How a nanobody meets the recognition helices of a DnaA C-terminal domain

A methionine sits at the center of this site, a long, flexible, greasy side chain on a helix that also presents lysines. The protein is the C-terminal domain of the chromosomal replication initiator DnaA from the Cyanobacteriota/Melainabacteria group, the part of DnaA that recognizes DNA at the replication origin. Every structure and every effect described here is computed by a structure prediction model, and none has been measured.

Target sequence: MQYSGRWYDADPRVSLAVSCLEKASPLTQRRLARAIIKKAKAMDVNAKDHHIGFFRRWYDESRALSLAMEYFRVSPPLLQRAIAEYLIAKLVNK

The methionine is M43. Around it on the target lie A42, L78, L79, A82 and I83, a hydrophobic patch built from helices. Charge frames the patch: K38 and K39 on one side, R81, E85 and K90 elsewhere, and D44 in a loop just after M43. A binder therefore has to bury grease and answer charge at the same time.

The binder is a nanobody, a single antibody domain that reads its target mainly through three loops, CDR1, CDR2 and CDR3. Its residues are numbered sequentially along the chain shown, not by an antibody scheme.

Starting nanobody: EVQLVESGGGVVQPGGSLRLSCVASRILSSDSWMAWYRQTPGNQRDWLATITRSGIIAYADSVKGRFTVSRDNAKNTVYLQMNSLRPEDTALYYCRDVDSPYWGQGTLVTVSS

This is the structural model for those sequences.
């Protein structure tokens, strides 16, 4: 069964970034979640925290992470790529 | 951590132009996103523009078409070109790394006859 409906699988860089974030420690996930929110807000992205809590996704266990993923999801494609590149730099390249 | 020094402010007539600079005291992270803000007395800082490491840009509606942000990564410098200035653009202008809690001293822009 494929991951139908997974918004982050359409772009290979976004998919890689999300996979790396999923495997990171909870502390790292929270730190990067806060950074994603700050970056998206500084790019005039608006997101609402109205989907958290009734879907069982790997990032729904943390309010910060769930909100960050919503900001990430609603960002325009070029911005999603920029966020993904940031995440890869923090999670893969030290 | 990284300190940012804003410069280029001054007094200008309505319709005039100014170019602000923001120089980092240390080499910025290759993944830094830089933003400009402004503040008038008694008010919170207003976001104006952000430029990502790769050059993706967003502007606040109040400055679109009049202000242009750019960066020179080799010089650790971000610029704000301000054209068609209006009296309501009078403010203290700040730049900041989006991820940093630190604010510089700002540079004052006064638009008056």
């Amino acid at each position: 069964m494929q991951y139908s409906g997974r918004w982050y699988d359409a772009d290979p860089r976004v998919s890689l970034a999300v996979s790396c974030l999923e495997k990171a420690s909870p502390l790292t996930q929270r730190r990067l979640a806060r950074a994603i929110i700050k970056k998206a807000k500084a790019m005039d992205v608006n997101a609402k925290d109205h989907h958290i809590g009734f879907f069982r996704r790997w990032y729904d266990e943390s309010r910060a992470l769930s909100l960050a993923m919503e900001y990430f999801r609603v960002s325009p494609p070029l911005l999603q790529r920029a966020i993904a590149e940031y995440l890869i730099a923090k999670l893969v390249n030290k | 951590e990284v300190q940012l020094v804003e410069s280029g402010g001054g007094v200008v007539q309505p319709g005039g132009s100014l170019r602000l600079s923001c120089v980092a005291s240390r080499i910025l992270s290759s993944d830094s996103w830089m933003a400009w803000y402004r503040q008038t007395p008694g008010n919170q800082r207003d976001w104006l523009a952000t430029i990502t490491r790769s050059g993706i840009i967003a502007y606040a509606d109040s400055v679109k078409g009049r202000f242009t942000v750019s960066r020179d990564n080799a010089k650790n410098t971000v610029y704000l070109q301000m054209n068609s200035l209006r009296p309501e653009d009078t403010a203290l202008y700040y730049c900041r790394d989006v991820d940093s809690p630190y604010w510089g001293q700002g540079t004052l822009v006064t638009v008056s006859s």

In the starting model, W33 in CDR1 covers K39, M43, L79, A82 and I83. D31, also in CDR1, pairs its negative charge with K90 and rests against Y86. In CDR2, T50, T52, I56 and A58 all reach M43, I56 also touches L78, and the T50 side chain hydrogen-bonds to the backbone of A42. The framework residue W47 makes a similar bond to A42 and lies against A42 and D44. In CDR3, V98 sits on K38, K39 and A42, while D99 forms a salt bridge with K39.

The first mutant carries W33Q + D99W. The old tryptophan spans the hydrophobic patch, and the old aspartate holds K39 by charge. Predicted affinity decreases sharply, and the starting design remains the running best. The model settles on no trustworthy placement for this mutant, so there are no new contacts to read. A likely reason is that glutamine is too polar for the greasy surface that W33 covered, though the two substitutions can't be separated.

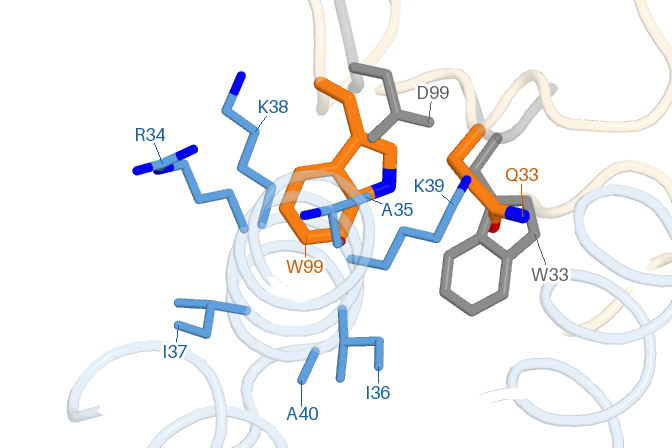
W33Q + D99W laid onto the earlier design's pose, with the old side chains gray, the new ones orange and the target's residues, including K38 and K39, blue. Here and below, any dashes link polar atoms that lie close in one sampled model; the discussion ignores those that don't recur across predictions.

The next mutant combines S30T + A58I. S30, in CDR1, has no lasting contact with the target, while A58, in CDR2, touches M43 with its single methyl group. Predicted affinity increases, and this mutant becomes the running best. I58 now reaches L78 and L79, T30 still touches nothing, and the surroundings rearrange: the Y37 side chain bonds to the backbone of A42, S54 bonds to E85, and W47 trades its A42 contacts for M43. D31 leaves Y86 but keeps K90. The larger hydrophobic side chain at 58 probably helps by covering more of the leucine surface, although S30T came with it.

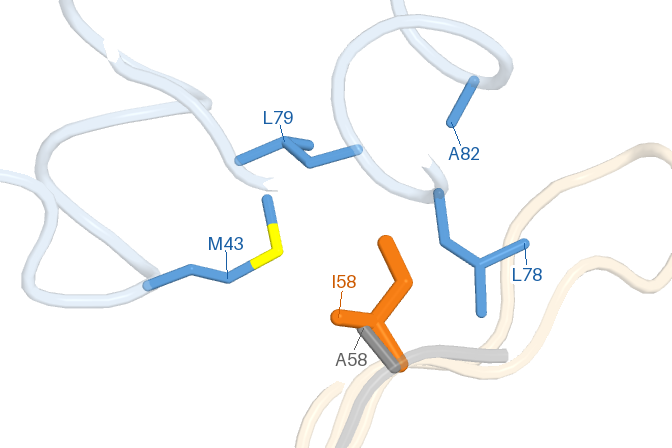
A58I, with the old binder laid onto the new pose, beside target residues M43, L78, L79 and A82.

On this new background comes W33F + I56E + V98T + D99S. W33 still covers its five target residues, I56 lies on L78, R81 and A82, and V98 on K39 and A42. D99 keeps its salt bridge with K39 and adds a hydrogen bond from its own backbone to K38. For this mutant, predicted affinity falls a long way, and the running best stands. No dependable pose emerges, so the loss can't be assigned to one position. All four substitutions trim bulk, grease or charge from the interface, which plausibly leaves too little to hold it together.

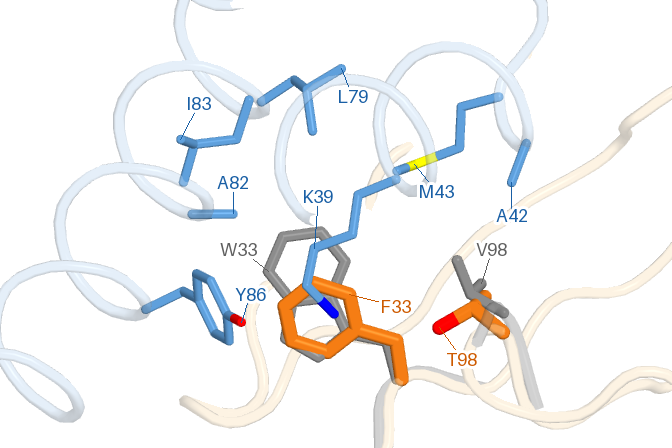
W33F and V98T laid onto the earlier design's pose, with K39, A42, M43, L79, A82, I83 and Y86 of the target among the residues drawn.

Another mutant brings T52D + I58L + V98I + D99F. T52 only grazes A82, I58 covers L78 and L79, V98 touches K39 and A42, and D99 engages both lysines. The result is a large drop in predicted affinity, with the running best unchanged. Again the model gives no reliable placement. Phenylalanine can't form the salt bridge that D99 makes with K39, a probable part of the problem, but I58L, V98I and T52D remain untested on their own.

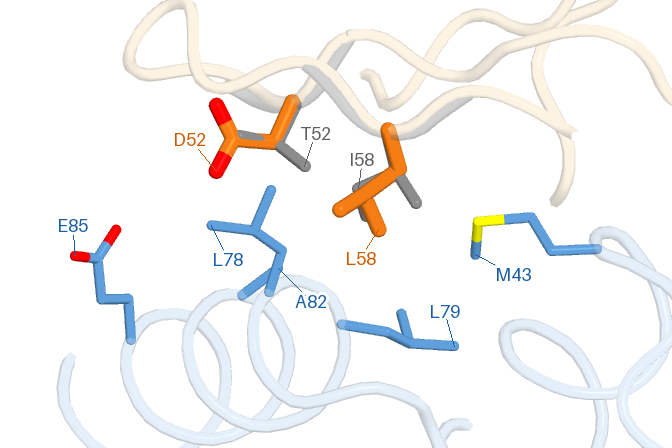
I58L and T52D laid onto the earlier design's pose, near target residues M43, L78, L79, A82 and E85.

A milder pair follows, I58V + D99N. The first shortens the side chain lying on L78 and L79; the second replaces the acid facing K38 and K39 with its neutral amide. Predicted affinity decreases, plainly but not drastically, and the running best is kept. V58 still covers both leucines, whereas N99 has only faint contact with the two lysines, and I56 loses L78. The missing negative charge opposite K39 is the likeliest cause, with some contribution from valine possible.

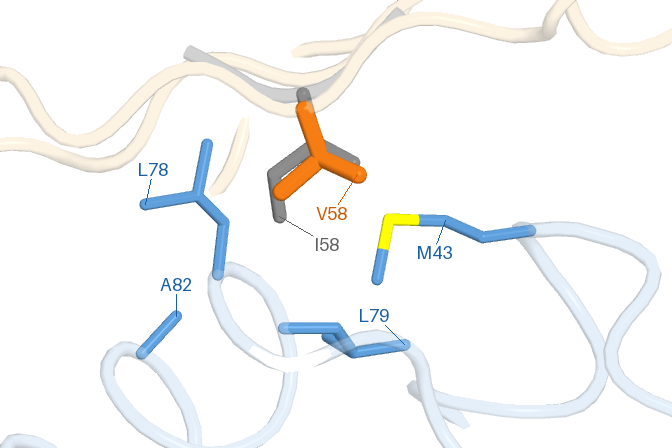
I58V beside target residues M43, L78, L79 and A82.

In the mutant V98Q + D99W, both substitutions fall in CDR3. V98 rests on K39 and A42, and D99 holds K38 and K39 as before. Predicted affinity is much lower here, so the running best carries on. Q98 makes only slight contact with A42 and M43, while W99 finds a good deal of surface on A35, K39 and Y86. The Y37 bond to the A42 backbone is gone. Since W99 gains contact area without rescuing the mutant, it seems that bulk doesn't replace the lost charge pair.

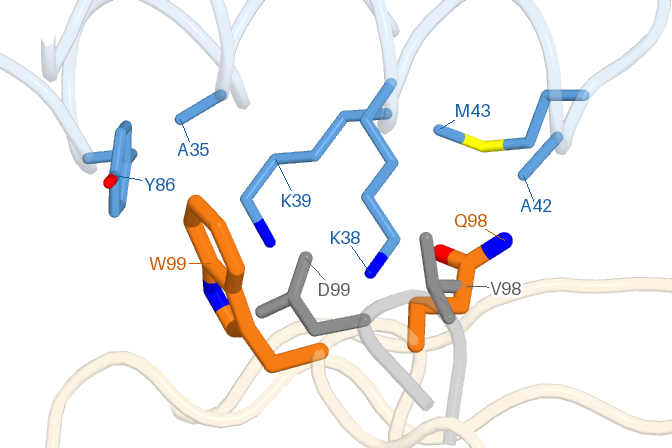
V98Q and D99W beside target residues that include K38, K39, A42 and Y86.

Next is T52R + I58M + V98A + D99P. The residues replaced are T52, at the edge of A82; I58, on the two leucines; V98, on K39 and A42; and D99, on the lysine pair. Predicted affinity collapses, and the running best is untouched. There is no confident model to inspect. One plausible factor is that arginine adds positive charge to a site already rich in lysine and arginine, but four simultaneous substitutions leave the cause open.

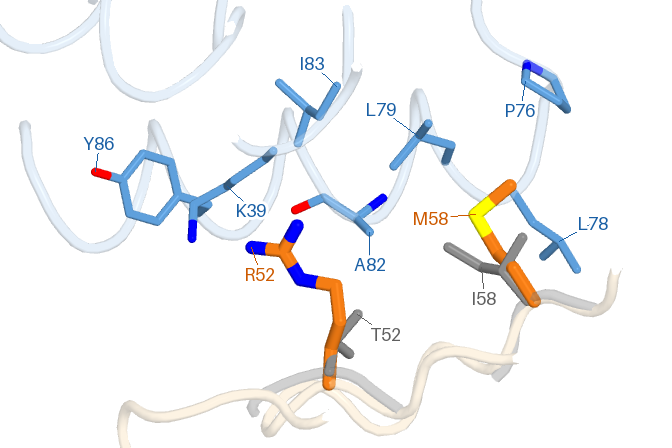
I58M and T52R laid onto the earlier design's pose, near target residues such as K39, L78, L79 and A82.

The mutant W33Y + I56P + V98A + D99F replaces the broad tryptophan on the M43 patch, the isoleucine on L78, R81 and A82, the valine on K39 and A42, and the aspartate paired with K39. Predicted affinity again decreases by a wide margin; the running best holds its place. The interface can't be modelled with confidence. Tyrosine is aromatic but smaller and more polar than tryptophan, so it may cover the patch less well, yet the other three changes could matter as much.

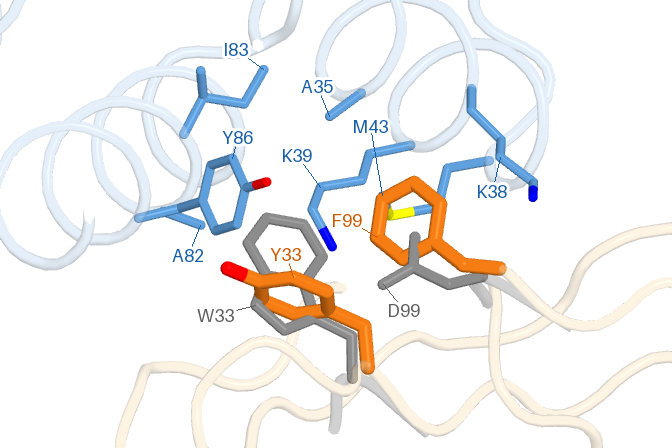
W33Y and D99F laid onto the earlier design's pose, with K38, K39, M43, A82, I83 and Y86 of the target among the residues drawn.

I57E + S100D works at the margins. I57, in CDR2, brushes L78, and S100, in CDR3, has no steady contact. Predicted affinity is essentially unchanged, and the running best is retained. E57 still only brushes L78, and D100 touches nothing. Residues this far from the target's surface probably have little to lose, although two small opposing effects would look the same.

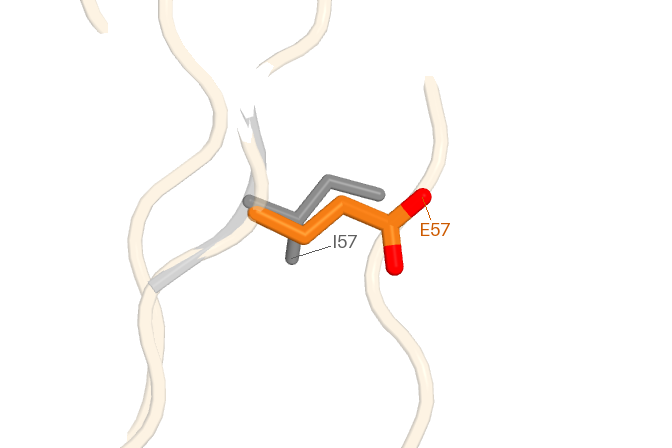
I57E, where no target residue is close enough to be drawn.

I57E returns in the mutant S29A + R53Y + I57E + V98I. S29 and R53 have no steady contacts, I57 has its light touch on L78, and V98 lies on K39 and A42. Predicted affinity increases, and this mutant replaces the running best. A29 and Y53 still make no steady contact and E57 is as peripheral as before. I98 rests on A42 alone, and I58, though itself unaltered, now reaches M43 as well. The slightly larger isoleucine at 98 may favor this arrangement, but the contacts don't show which substitution earns the gain.

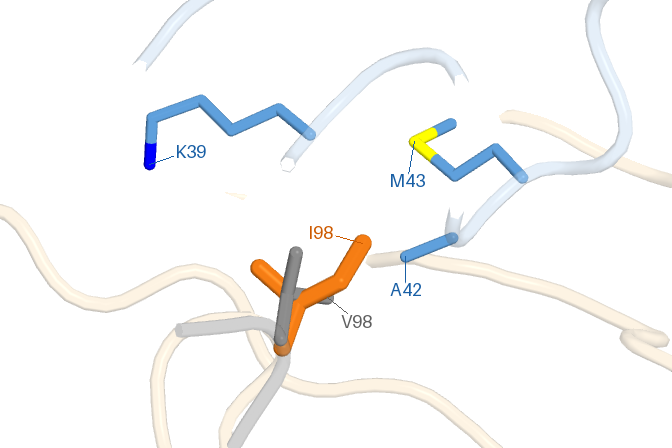
V98I beside target residues K39, A42 and M43.

From this design comes W33Y + T50V + E57Y + I98W. W33 covers the M43 patch, T50 touches M43, E57 skims L78 and I98 sits on A42. Predicted affinity drops steeply, and the running best is not displaced. No convincing pose is found. Tryptophan at 98 is far bulkier than isoleucine and may not fit beside A42, but W33Y is an equally reasonable suspect.

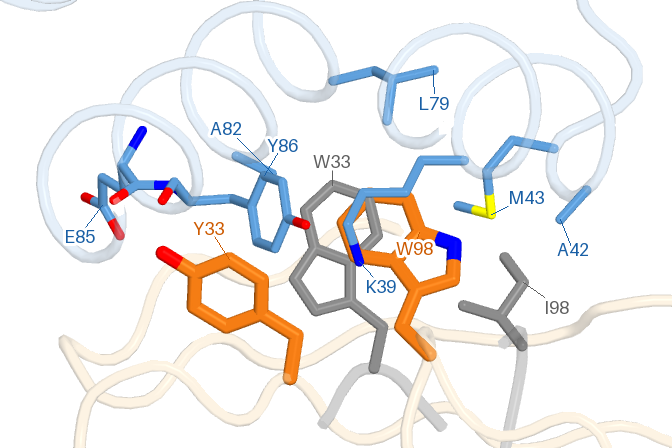
W33Y and I98W, with K39, A42, M43, L79, A82, E85 and Y86 of the target drawn.

E57F + D99E is a gentler test of charge. E57 lightly meets L78, and D99 has its salt bridge to K39 and backbone bond to K38. Predicted affinity decreases, and the running best stays. Strikingly, E99 keeps both interactions and F57 keeps its light touch. The one recorded change is that the binder's D46 now lies close to the target's D44, and repulsion between these two negative charges may account for some of the loss.

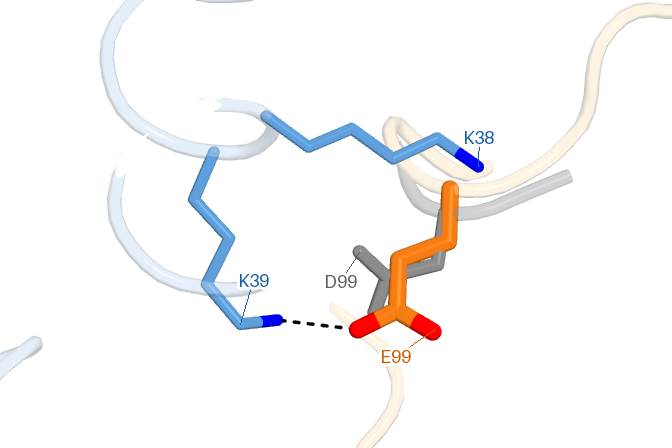
D99E beside target residues K38 and K39.

In E57V + I58F, two neighbors in CDR2 change. E57 grazes L78, while I58 covers M43, L78 and L79. Predicted affinity decreases greatly, leaving the running best in place. F58 keeps all three contacts and adds A82, and V57 behaves like E57, but the Y37 bond to the A42 backbone disappears. The phenylalanine is probably too large to be accommodated without disturbing its surroundings.

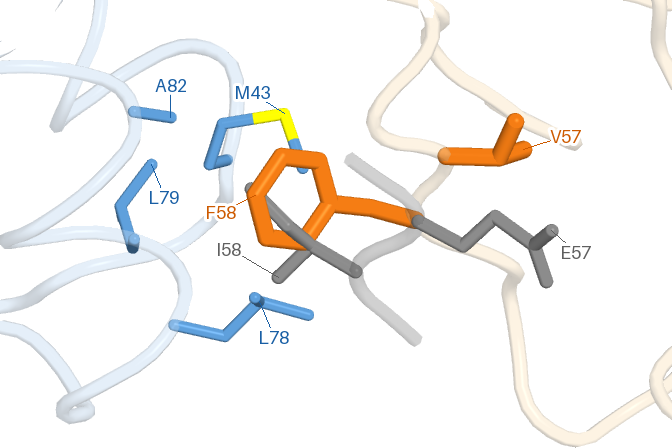
E57V and I58F beside target residues M43, L78, L79 and A82.

Aromatic bulk also arrives one step earlier in the loop with I56F + R96L. I56 lies on R81 and A82, and R96, in CDR3, makes marginal contact with A42. Predicted affinity decreases, and the running best remains. F56 gains L78, but I58 loses both L78 and M43, and L96 has no steady contact. The larger ring seems to take surface from its neighbor instead of adding to it.

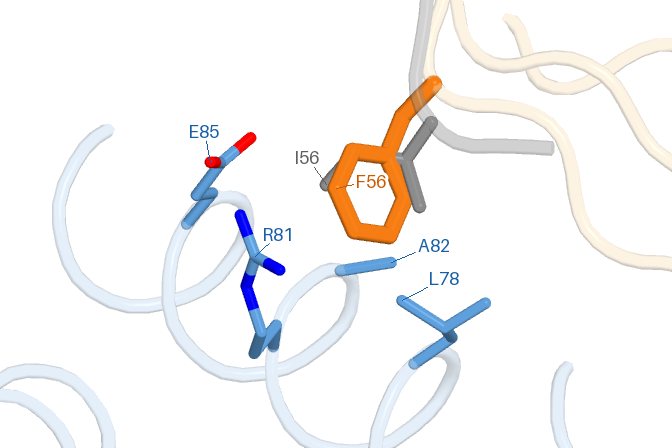
I56F beside target residues L78, R81, A82 and E85.

The mutant E57I + I58V + I98A + D99S alters the peripheral E57, the I58 side chain on M43 and the two leucines, the I98 contact with A42, and the D99 grip on both lysines. Predicted affinity falls heavily; the running best is kept. V58 loses L79, A98 has only weak contact with K38 and A42, and S99 makes a hydrogen bond to K39. Serine has no charge to offer the lysine, which fits the loss, as does the shrinkage at 58 and 98.

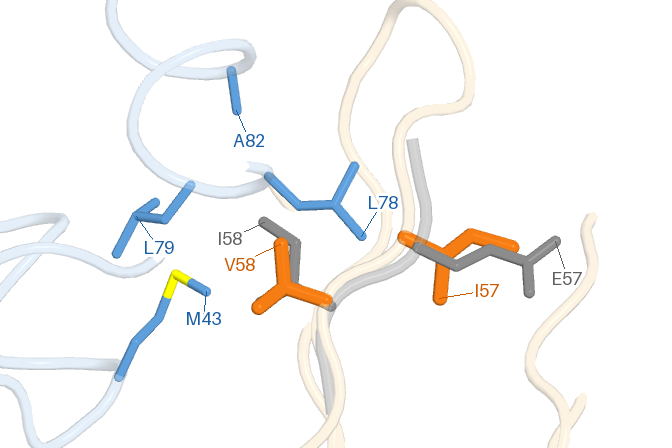
E57I and I58V beside target residues M43, L78, L79 and A82.

W33F + I56E + I58A + S100T thins out the hydrophobic contacts. W33 covers its usual five residues, I56 lies on R81 and A82, I58 on M43 and the leucines, and S100 on nothing. Predicted affinity decreases strongly, and the running best is not replaced. The whole pose shifts. F33 loses I83, E56 moves to L78, and A58 keeps only M43. T50 and D31 gain contacts with A42 and Y86, but Y37 loses its bond to A42 and D99 its backbone bond to K38. The reduced hydrophobic cover is the probable reason.

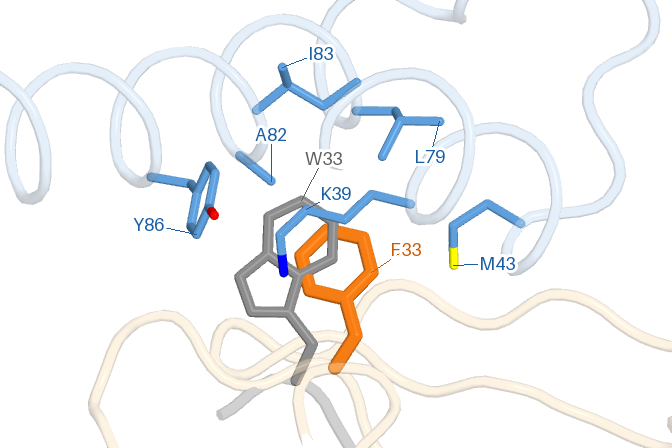
W33F beside target residues K39, M43, L79, A82, I83 and Y86.

The overall best is therefore the mutant that introduced S29A + R53Y + I57E + V98I on top of S30T + A58I. Its predicted affinity is far above that of the starting design, and its modelled interface is held with moderate confidence.

Final nanobody: EVQLVESGGGVVQPGGSLRLSCVASRILATDSWMAWYRQTPGNQRDWLATITYSGIEIYADSVKGRFTVSRDNAKNTVYLQMNSLRPEDTALYYCRDIDSPYWGQGTLVTVSS

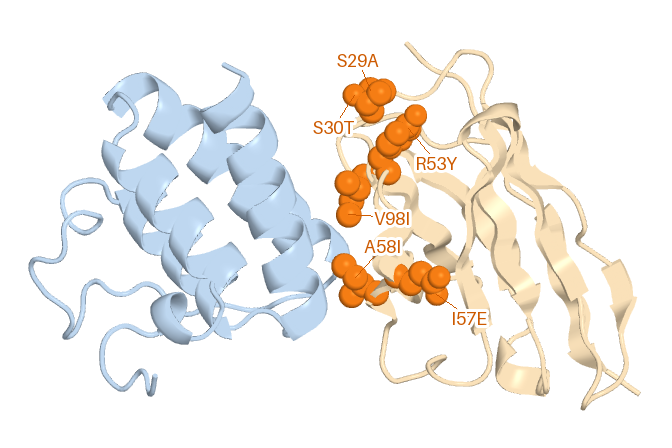
The whole final complex, with the target pale blue, the binder pale orange and the side chains that differ from the start shown as orange spheres.

What this target wants, as far as the predictions go, is a hydrophobic core with a negative charge at its edge. The core is W33 over K39, M43, L79, A82 and I83. Glutamine, phenylalanine and tyrosine there all appear in mutants that fall far behind, always with other substitutions, so the predictions favor keeping tryptophan without proving that it alone matters. Position 58 favors isoleucine on M43, L78 and L79. Alanine is too small to reach as far, phenylalanine seems too large, and valine, leucine and methionine appear only in losing combinations. Position 56 also favors isoleucine; glutamate, proline and phenylalanine all occur in weaker mutants.

At 99, facing K38 and K39, the predictions favor aspartate. Neutral replacements accompany losses every time, and even glutamate, which keeps the salt bridge, comes with a lower prediction. Position 98 suits a medium-sized aliphatic residue against A42: valine and isoleucine both occur in running bests, while polar, very small or very bulky choices appear only in losing mutants. Position 57 is peripheral and tolerates glutamate. D31 facing K90, S54 facing E85, and Y37 bonding to the A42 backbone complete the best model, but none of them was varied, so their worth is inferred from contacts alone. The choices to avoid are those that strip charge from 99 or thin out the cover over M43, and oversized rings in CDR2 deserve caution.